# Nanobody swaps against a DUF6957 domain

The target is a DUF6957 domain-containing protein from Gammaproteobacteria.

Target sequence: MTDDEALKFMRNKRLNVEFCLVRDWIWIDLNVTPAQLAELEKTRRQPVIIFSHRVIYDSMRRWDVGDLVRTSLLHEFRDGFLFQTLNTDYVLLGEGMRKRVALETVGRIFF

Starting nanobody, numbered sequentially along the chain: QVQLQESGGGLVQPGGSLRLSCIASGRIPSYYAMGWFRQVPGKERTFVSGIEGIDGDTYYVNSVKGRFTISRDRAKNTVYLQMNSLKPEDTAVYYCAAGKSGGLPEYWGQGTQVTVSS

Co-folded model of the target and the binder:
């Protein structure tokens, strides 16, 4: 999916949701205990975040060139590319990477 | 100019409780994360707890989970750290911090001393 096709797709959704297009993204699974996972699920969250330094477009204009985007926790992943948090849809364009990280490392390093 | 001011530190016995407050003056973007770090003399400042700016996701270092609770009052530009079941190991200067998620903290408070001692 090209950048322009992704923009057109997101604009045609006609939803009152903020969205952000990213490339070169890193899918980060967070190490959690079963108890921690249960607590996250109570608040409609999954222990996953996306990390990217290549923002194509952000509807809220939160990120400047060179900023490192770290998403909120995943709510739902749809269609193989739509990383939905509670308040933002992240469109994962092109190829990415997958890593696993301890939960406290995210808070310490990626505040 | 943004400034962060901590309050609520003090001397408490083991097992006691304290509530730290951090009031932000000036404009902090609503999507900024806020959180708490602590420092023991001679050691580096270390992460304690954070609250993510948009969705309010909370994070804790393992040594404080179940004892500390972070919360945020957006209307008052204030973040709190409720510290229960305090241990001598929690003795430190506690710093409030704010910044974009995924980046280094841009703003720091001056710190408030917490001492847990018999």

All structures and changes in binding described here are computed, not measured.

## Around the target's Arg70, Phe110 and Phe111

Trial 1, G103T, replaces a CDR3 glycine that grazes the target's Phe110 and Phe111. The swap is predicted to be neutral and is not kept. Threonine stays just as peripheral, although the binder's Lys65 now touches the target's Gln36.

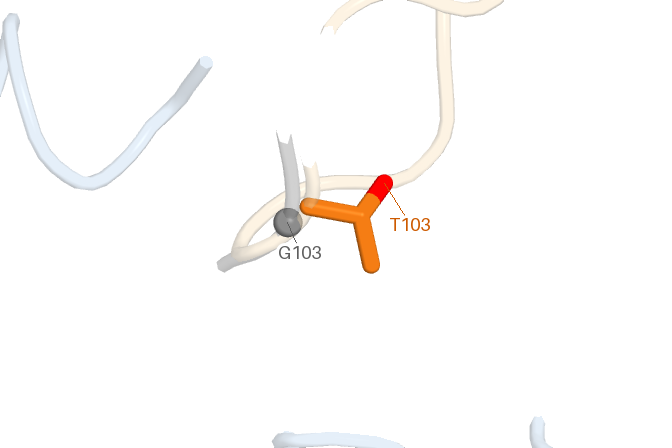
Close-up of G103T, with the old side chain gray and the new one orange; target residues, blue in other close-ups, are too distant to be drawn. Throughout, dashed lines are the polar contacts of just the one model drawn; the discussion ignores those that don't recur across predictions.

In trial 2, A33D changes a CDR1 alanine resting against the target's Phe111. The modelled interface improves, and Asp33 enters the baseline. It forms a salt bridge with the target's Arg70 and touches Phe110 as well as Phe111. The binder's Ser101 gains a backbone hydrogen bond to Arg70, while its Lys100 loses a salt bridge to the target's Asp64. Pairing a carboxylate with the arginine probably outweighs that loss.

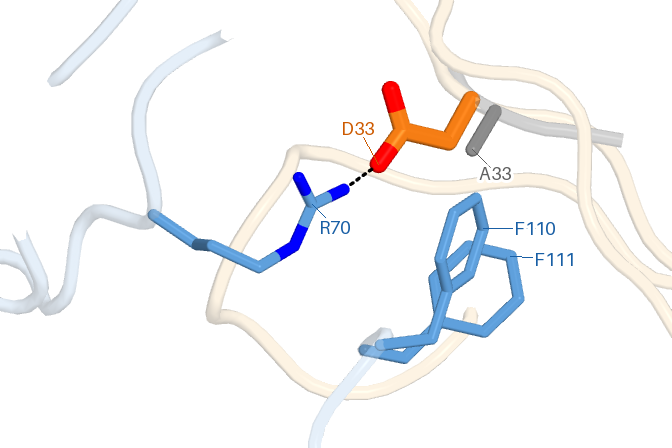
A33D with the target's Arg70, Phe110 and Phe111.

Trial 3 makes Y59L in CDR2, where tyrosine lies against the target's Leu103, Val106 and Phe110. The variant is predicted to bind much worse. Leucine reaches the same residues, but the binder's Glu52 no longer packs against the target's Ser72, and Ser101 loses its backbone bond to Arg70. The broad aromatic ring may seat the binder in a way that leucine cannot.

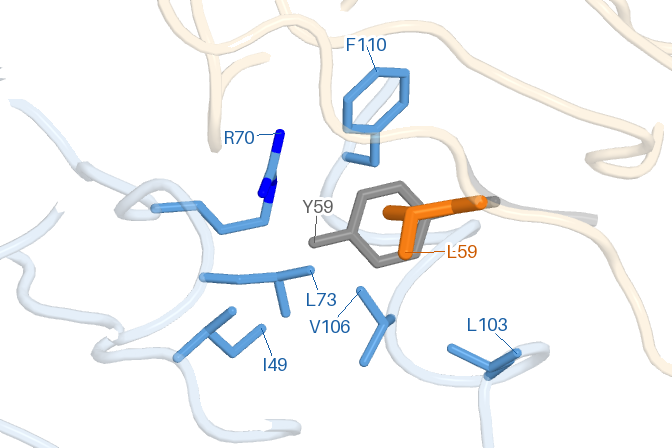
Y59L with target residues including Leu103, Val106 and Phe110.

G102F, in trial 4, replaces a CDR3 glycine lying close to the target's Phe51, Leu68, Val69, Arg70, Phe110 and Phe111. It is computed to be highly unfavorable. No reliable binding mode emerges, plausibly because this enclosed spot has no room for a ring.

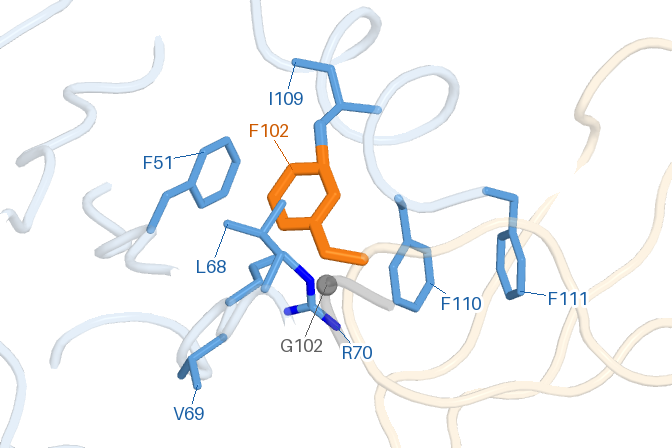
G102F with target residues including Phe51, Val69, Arg70 and Phe110.

Trial 5, S101I+G102V, changes the same glycine and the adjacent serine, which lies against the target's Arg70 and hydrogen-bonds through its backbone to Trp63 and Arg70. The pair is predicted to be strongly deleterious, and the binder's placement becomes uncertain. Branched side chains may crowd the loop or restrict its backbone, though neither swap is isolated.

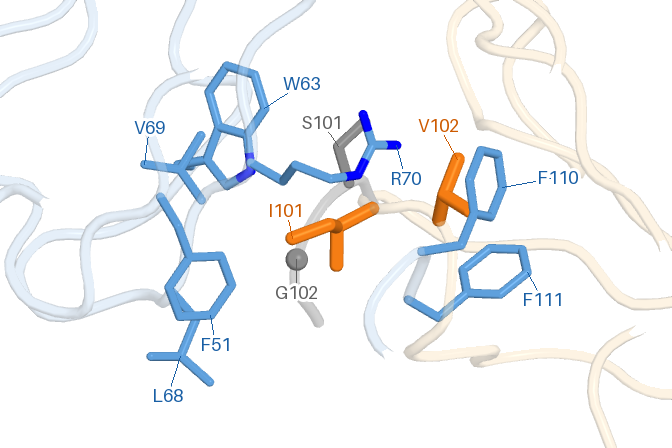
S101I+G102V laid onto the earlier design's pose, with target residues including Trp63, Arg70 and Phe110.

Trial 6 combines I54M+S101T, altering that serine and a CDR2 isoleucine that contacts the target's Arg62, Trp63 and Asn87. The modelled interface deteriorates sharply. Met54 trades Arg62 and Trp63 for the target's Met60, and Thr101 still touches Arg70 but lacks the serine's backbone bonds. The binder's Asp55 also loses the target's Leu86, and Lys100 its bond to the Arg62 backbone. Both loops appear to be unsettled, and either swap could be responsible.

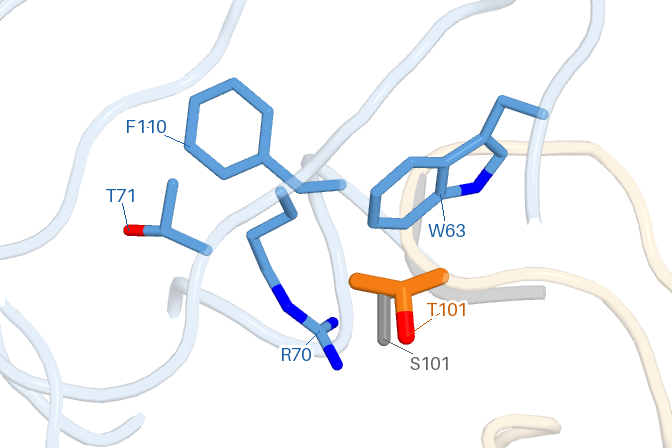
S101T with the target's Trp63, Arg70, Thr71 and Phe110.

In trial 7, G50K replaces a CDR2 glycine in marginal contact with the target's Phe110. Predicted binding is far worse, and the complex cannot be modelled with confidence. A long, positive side chain probably fits poorly so near the target's phenylalanines and Arg70.

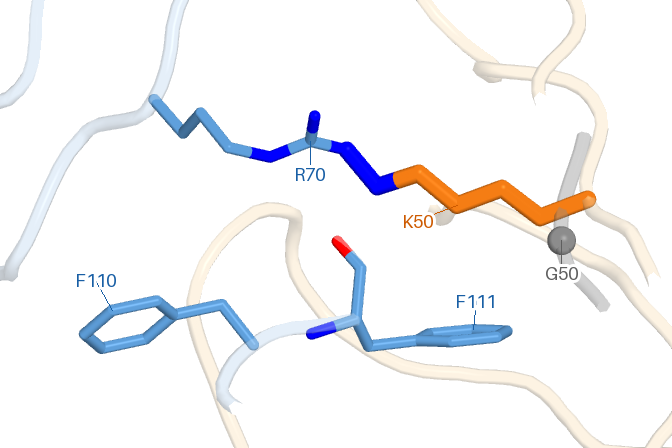
G50K with the target's Arg70, Phe110 and Phe111.

Trial 8, I51W, changes the next residue, which likewise only brushes the target's Phe110. The swap is computed to be favorable and joins Asp33 in the baseline. Tryptophan makes no more contact than isoleucine did, so the contacts do not explain the gain.

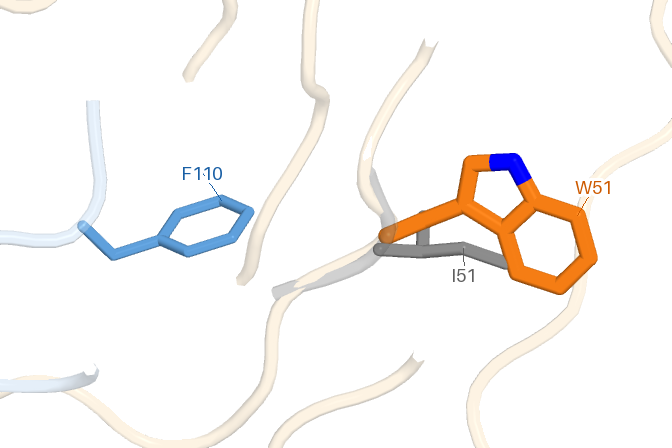
I51W with the target's Phe110.

Trial 9, D33N+S101R, alters both the aspartate paired with the target's Arg70 and the serine bonded to that arginine's backbone. The combination is predicted to be very deleterious, leaving no dependable model of the complex. Removing a negative charge while adding a positive one beside Arg70 is a likely cause, but the two effects cannot be separated.

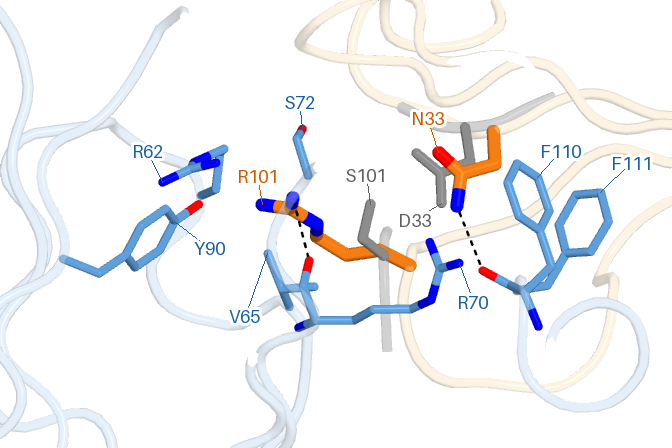
D33N+S101R with target residues including Arg62, Arg70 and Phe110.

## CDR contacts with the target's Arg45, Arg62 and Arg70

Y31H, in trial 10, replaces a CDR1 tyrosine lying against the target's Arg62. Predicted binding is essentially unchanged, and the baseline stands. Histidine keeps the contact and bonds to the Arg62 backbone, while the binder's Lys100 and Ser101 lose bonds to the backbones of Arg62 and Arg70, respectively. These changes may cancel.

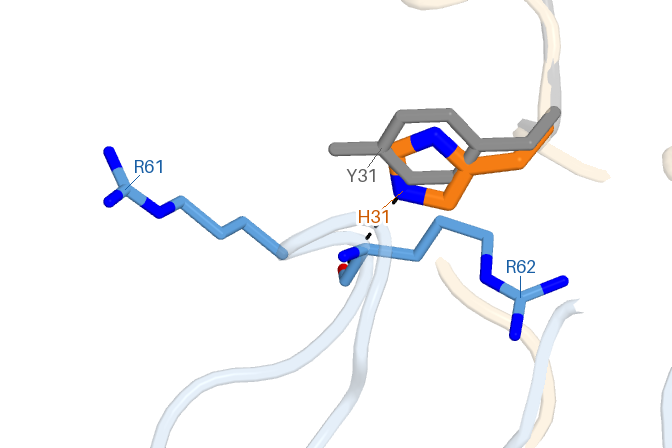
Y31H with the target's Arg61 and Arg62.

Trial 11 is D55H+G103V. Asp55 in CDR2 hydrogen-bonds to the target's Arg45, Ser72, Leu86 and Asn87, whereas Gly103 only skims its Phe111. The variant is computed to be highly unfavorable and has no well-defined placement. Since the similarly shaped threonine is tolerated at 103, disruption of the aspartate's network is the likelier, though unproven, cause.

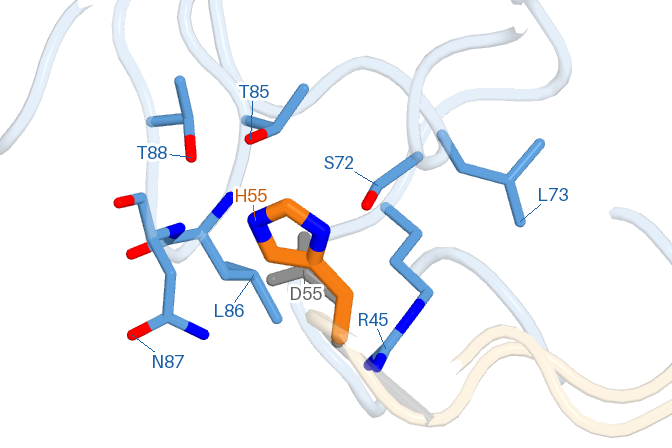
D55H laid onto the earlier design's pose, with target residues including Arg45, Ser72, Leu86 and Asn87.

Trial 12, D33Y+D57L, replaces the aspartate paired with the target's Arg70 and a CDR2 aspartate that pairs with its Arg45 and bonds to the Leu73 backbone. The design is predicted to bind far worse, with no trustworthy geometry. Neither replacement can form a salt bridge, which could explain the result without showing which loss matters more.

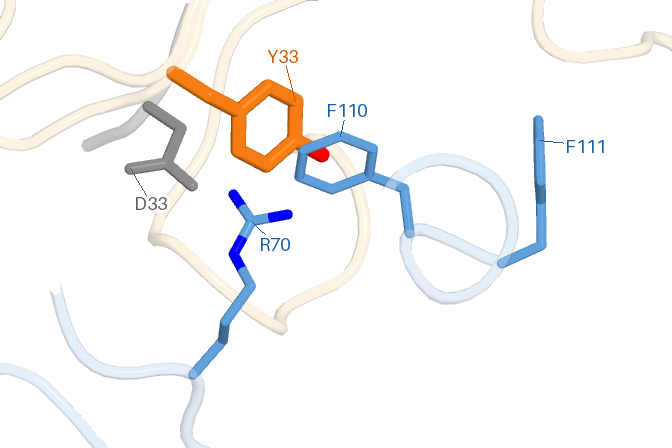
D33Y with the target's Arg70, Phe110 and Phe111.

In trial 13, Y31N+G56Q changes the tyrosine against the target's Arg62 and a CDR2 glycine at the fringe of its Arg45. The pair is predicted to be neutral and is not retained. Asn31 bonds to the Arg62 backbone and also touches Trp63, while Gln56 remains peripheral. Lost packing elsewhere, against the target's Phe110 and Phe111, may offset the new contacts.

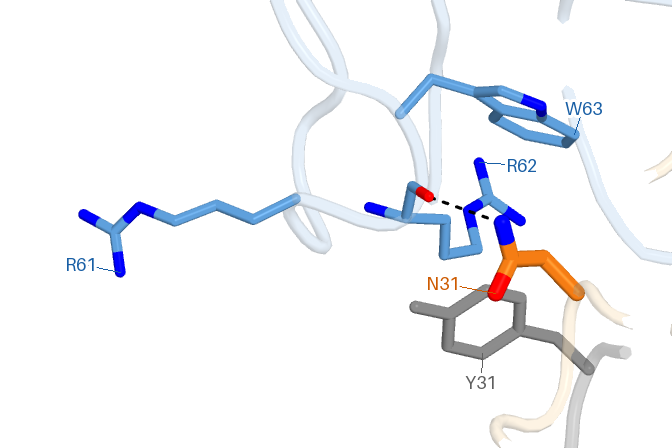
Y31N with the target's Arg61, Arg62 and Trp63.

Trial 14, D33A+G99P, restores the original alanine in place of Arg70's salt-bridge partner and changes a CDR3 glycine near the target's Phe111. The modelled interface deteriorates severely, and no convincing arrangement is found. The starting design accommodates Ala33, so proline's rigid backbone probably adds to the cost of the missing charge.

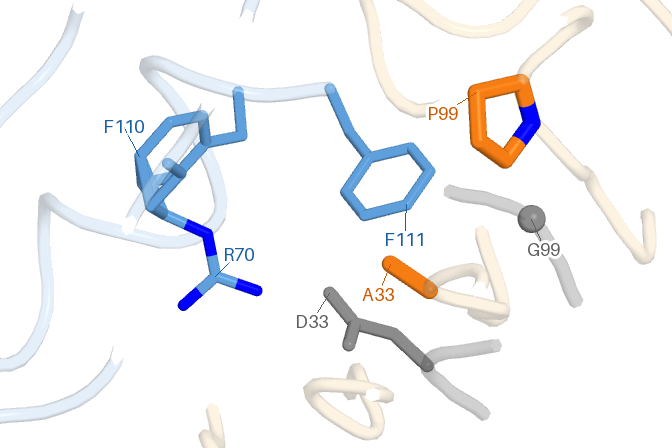
D33A+G99P with the target's Arg70, Phe110 and Phe111.

Y31A+D57S, in trial 15, shortens the tyrosine touching the target's Arg62 and the aspartate engaging its Arg45 and Leu73. The pair is computed to be strongly unfavorable, and the binder's position is unresolved. Position 31 accepts histidine and asparagine, which points toward the lost Asp57 salt bridge, although alanine may also be too small to reach Arg62.

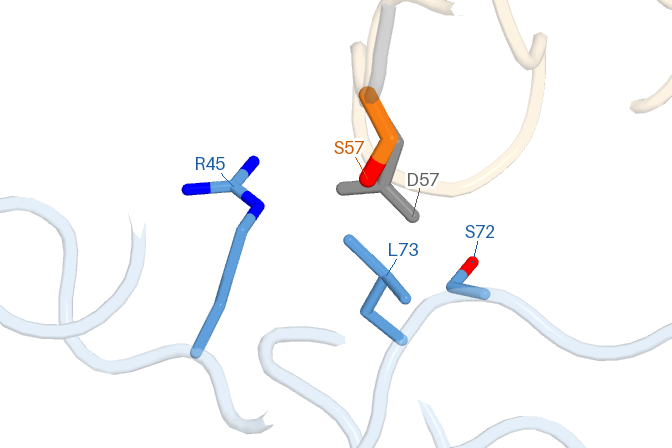
D57S laid onto the earlier design's pose, with the target's Arg45, Ser72 and Leu73.

## Around the target's Asp67, Arg70 and Ser72

Trial 16 makes E52D+G103Q. Glu52 in CDR2 hydrogen-bonds to the target's Ser72, and Gly103 has only slight contact with its Phe111. The variant is predicted to bind better and becomes the baseline. Asp52 keeps the Ser72 bond and adds a salt bridge to Arg70, while Gln103 bonds to the target's Asp67 and the Leu68 backbone. The binder's Ile54 gains a backbone bond to Asn87, but Asp55 loses its bond to Ser72, and Phe47 and Tyr59 no longer pack against Phe110. The shorter acid and the longer amide both seem well placed, and either or both may supply the gain.

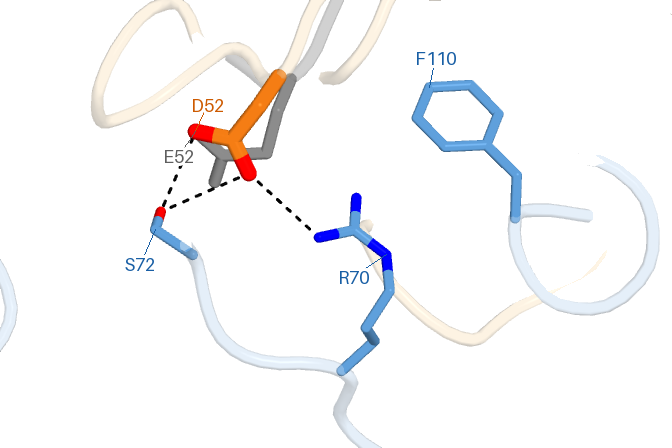
E52D with the target's Arg70, Ser72 and Phe110.

In trial 17, S101N replaces the serine that now bonds to the target's Trp63 and to both the backbone and side chain of Arg70. The swap is predicted to be neutral, so serine stays. Asparagine preserves the backbone bonds and exchanges the additional Arg70 bond for packing against Trp63, apparently an even trade.

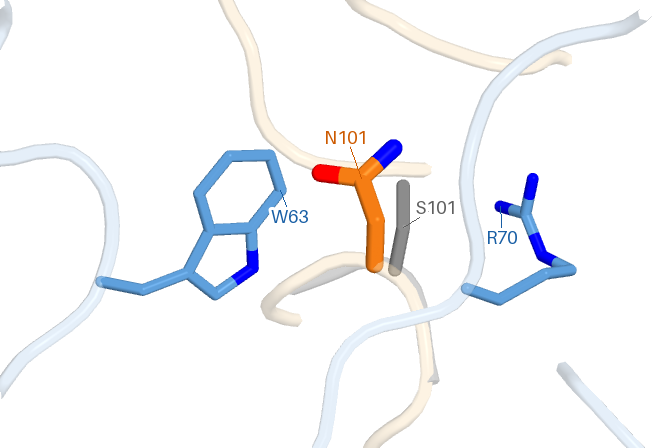
S101N with the target's Trp63 and Arg70.

Trial 18, D33E+I54V, lengthens the acid paired with the target's Arg70 and trims the isoleucine that touches its Arg62 and Trp63 and bonds to Asn87. The modelled interface deteriorates. Glu33 keeps the salt bridge and touches Phe111, and Val54 keeps the Asn87 bond but reaches neither Arg62 nor Trp63. The binder's Ser101 also loses its Trp63 bond, while Tyr31 and Asp55 regain bonds to Arg62 and Ser72. Reduced contact around Trp63 may be the cause, but neither swap is tested alone.

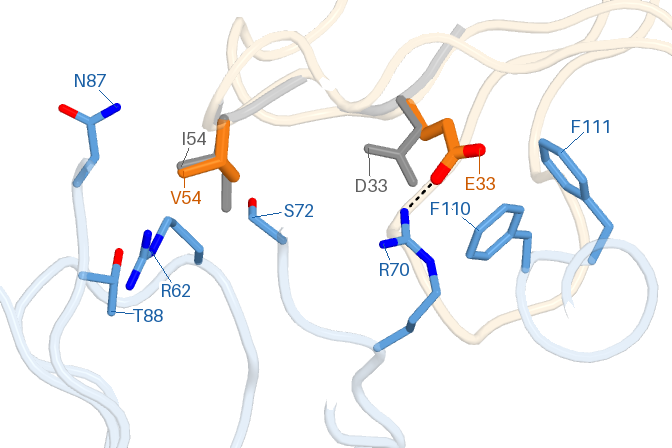
D33E+I54V with target residues including Arg62, Arg70, Asn87 and Phe111.

## What the target favors

The best design is that of trial 16, carrying A33D+I51W+E52D+G103Q. It has a confidently modelled interface and is predicted to bind far better than the starting nanobody.

Final sequence: QVQLQESGGGLVQPGGSLRLSCIASGRIPSYYDMGWFRQVPGKERTFVSGWDGIDGDTYYVNSVKGRFTISRDRAKNTVYLQMNSLKPEDTAVYYCAAGKSGQLPEYWGQGTQVTVSS

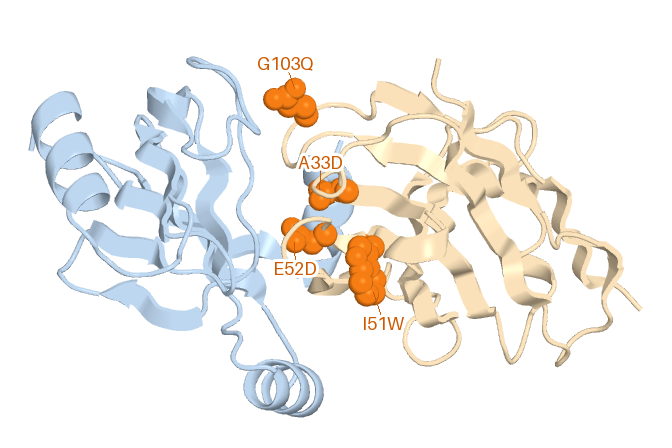
The final complex, with the target pale blue, the binder pale orange and side chains that differ from the start as orange spheres.

The predictions favor short acidic side chains facing the target's arginines: binder aspartates at 33 and 52 for Arg70, and at 57 for Arg45, with Asp55 bonding to Leu86 and Asn87. Among these, only Asp33 is supported by a single swap. In CDR3, Lys100 pairs with the target's Asp67, Gln103 bonds to Asp67 and Leu68, and a small polar residue at 101, serine or asparagine, preserves backbone bonds to Trp63 and Arg70.

Nonpolar contacts come from the binder's Tyr59 against the target's Leu103 and Val106, Ile54 against Arg62 and Trp63, and Phe37 and Pro105 against Phe111. Tryptophan is favored at binder position 51 for reasons the contacts leave open, and position 31 tolerates histidine or asparagine.

The predictions argue against bulk at the binder's Gly50 and Gly102 and against leucine in place of Tyr59. On the weaker evidence of paired swaps, they also discourage removing the acids at 33, 55 and 57, placing branched or positive side chains at 101, and introducing proline at 99.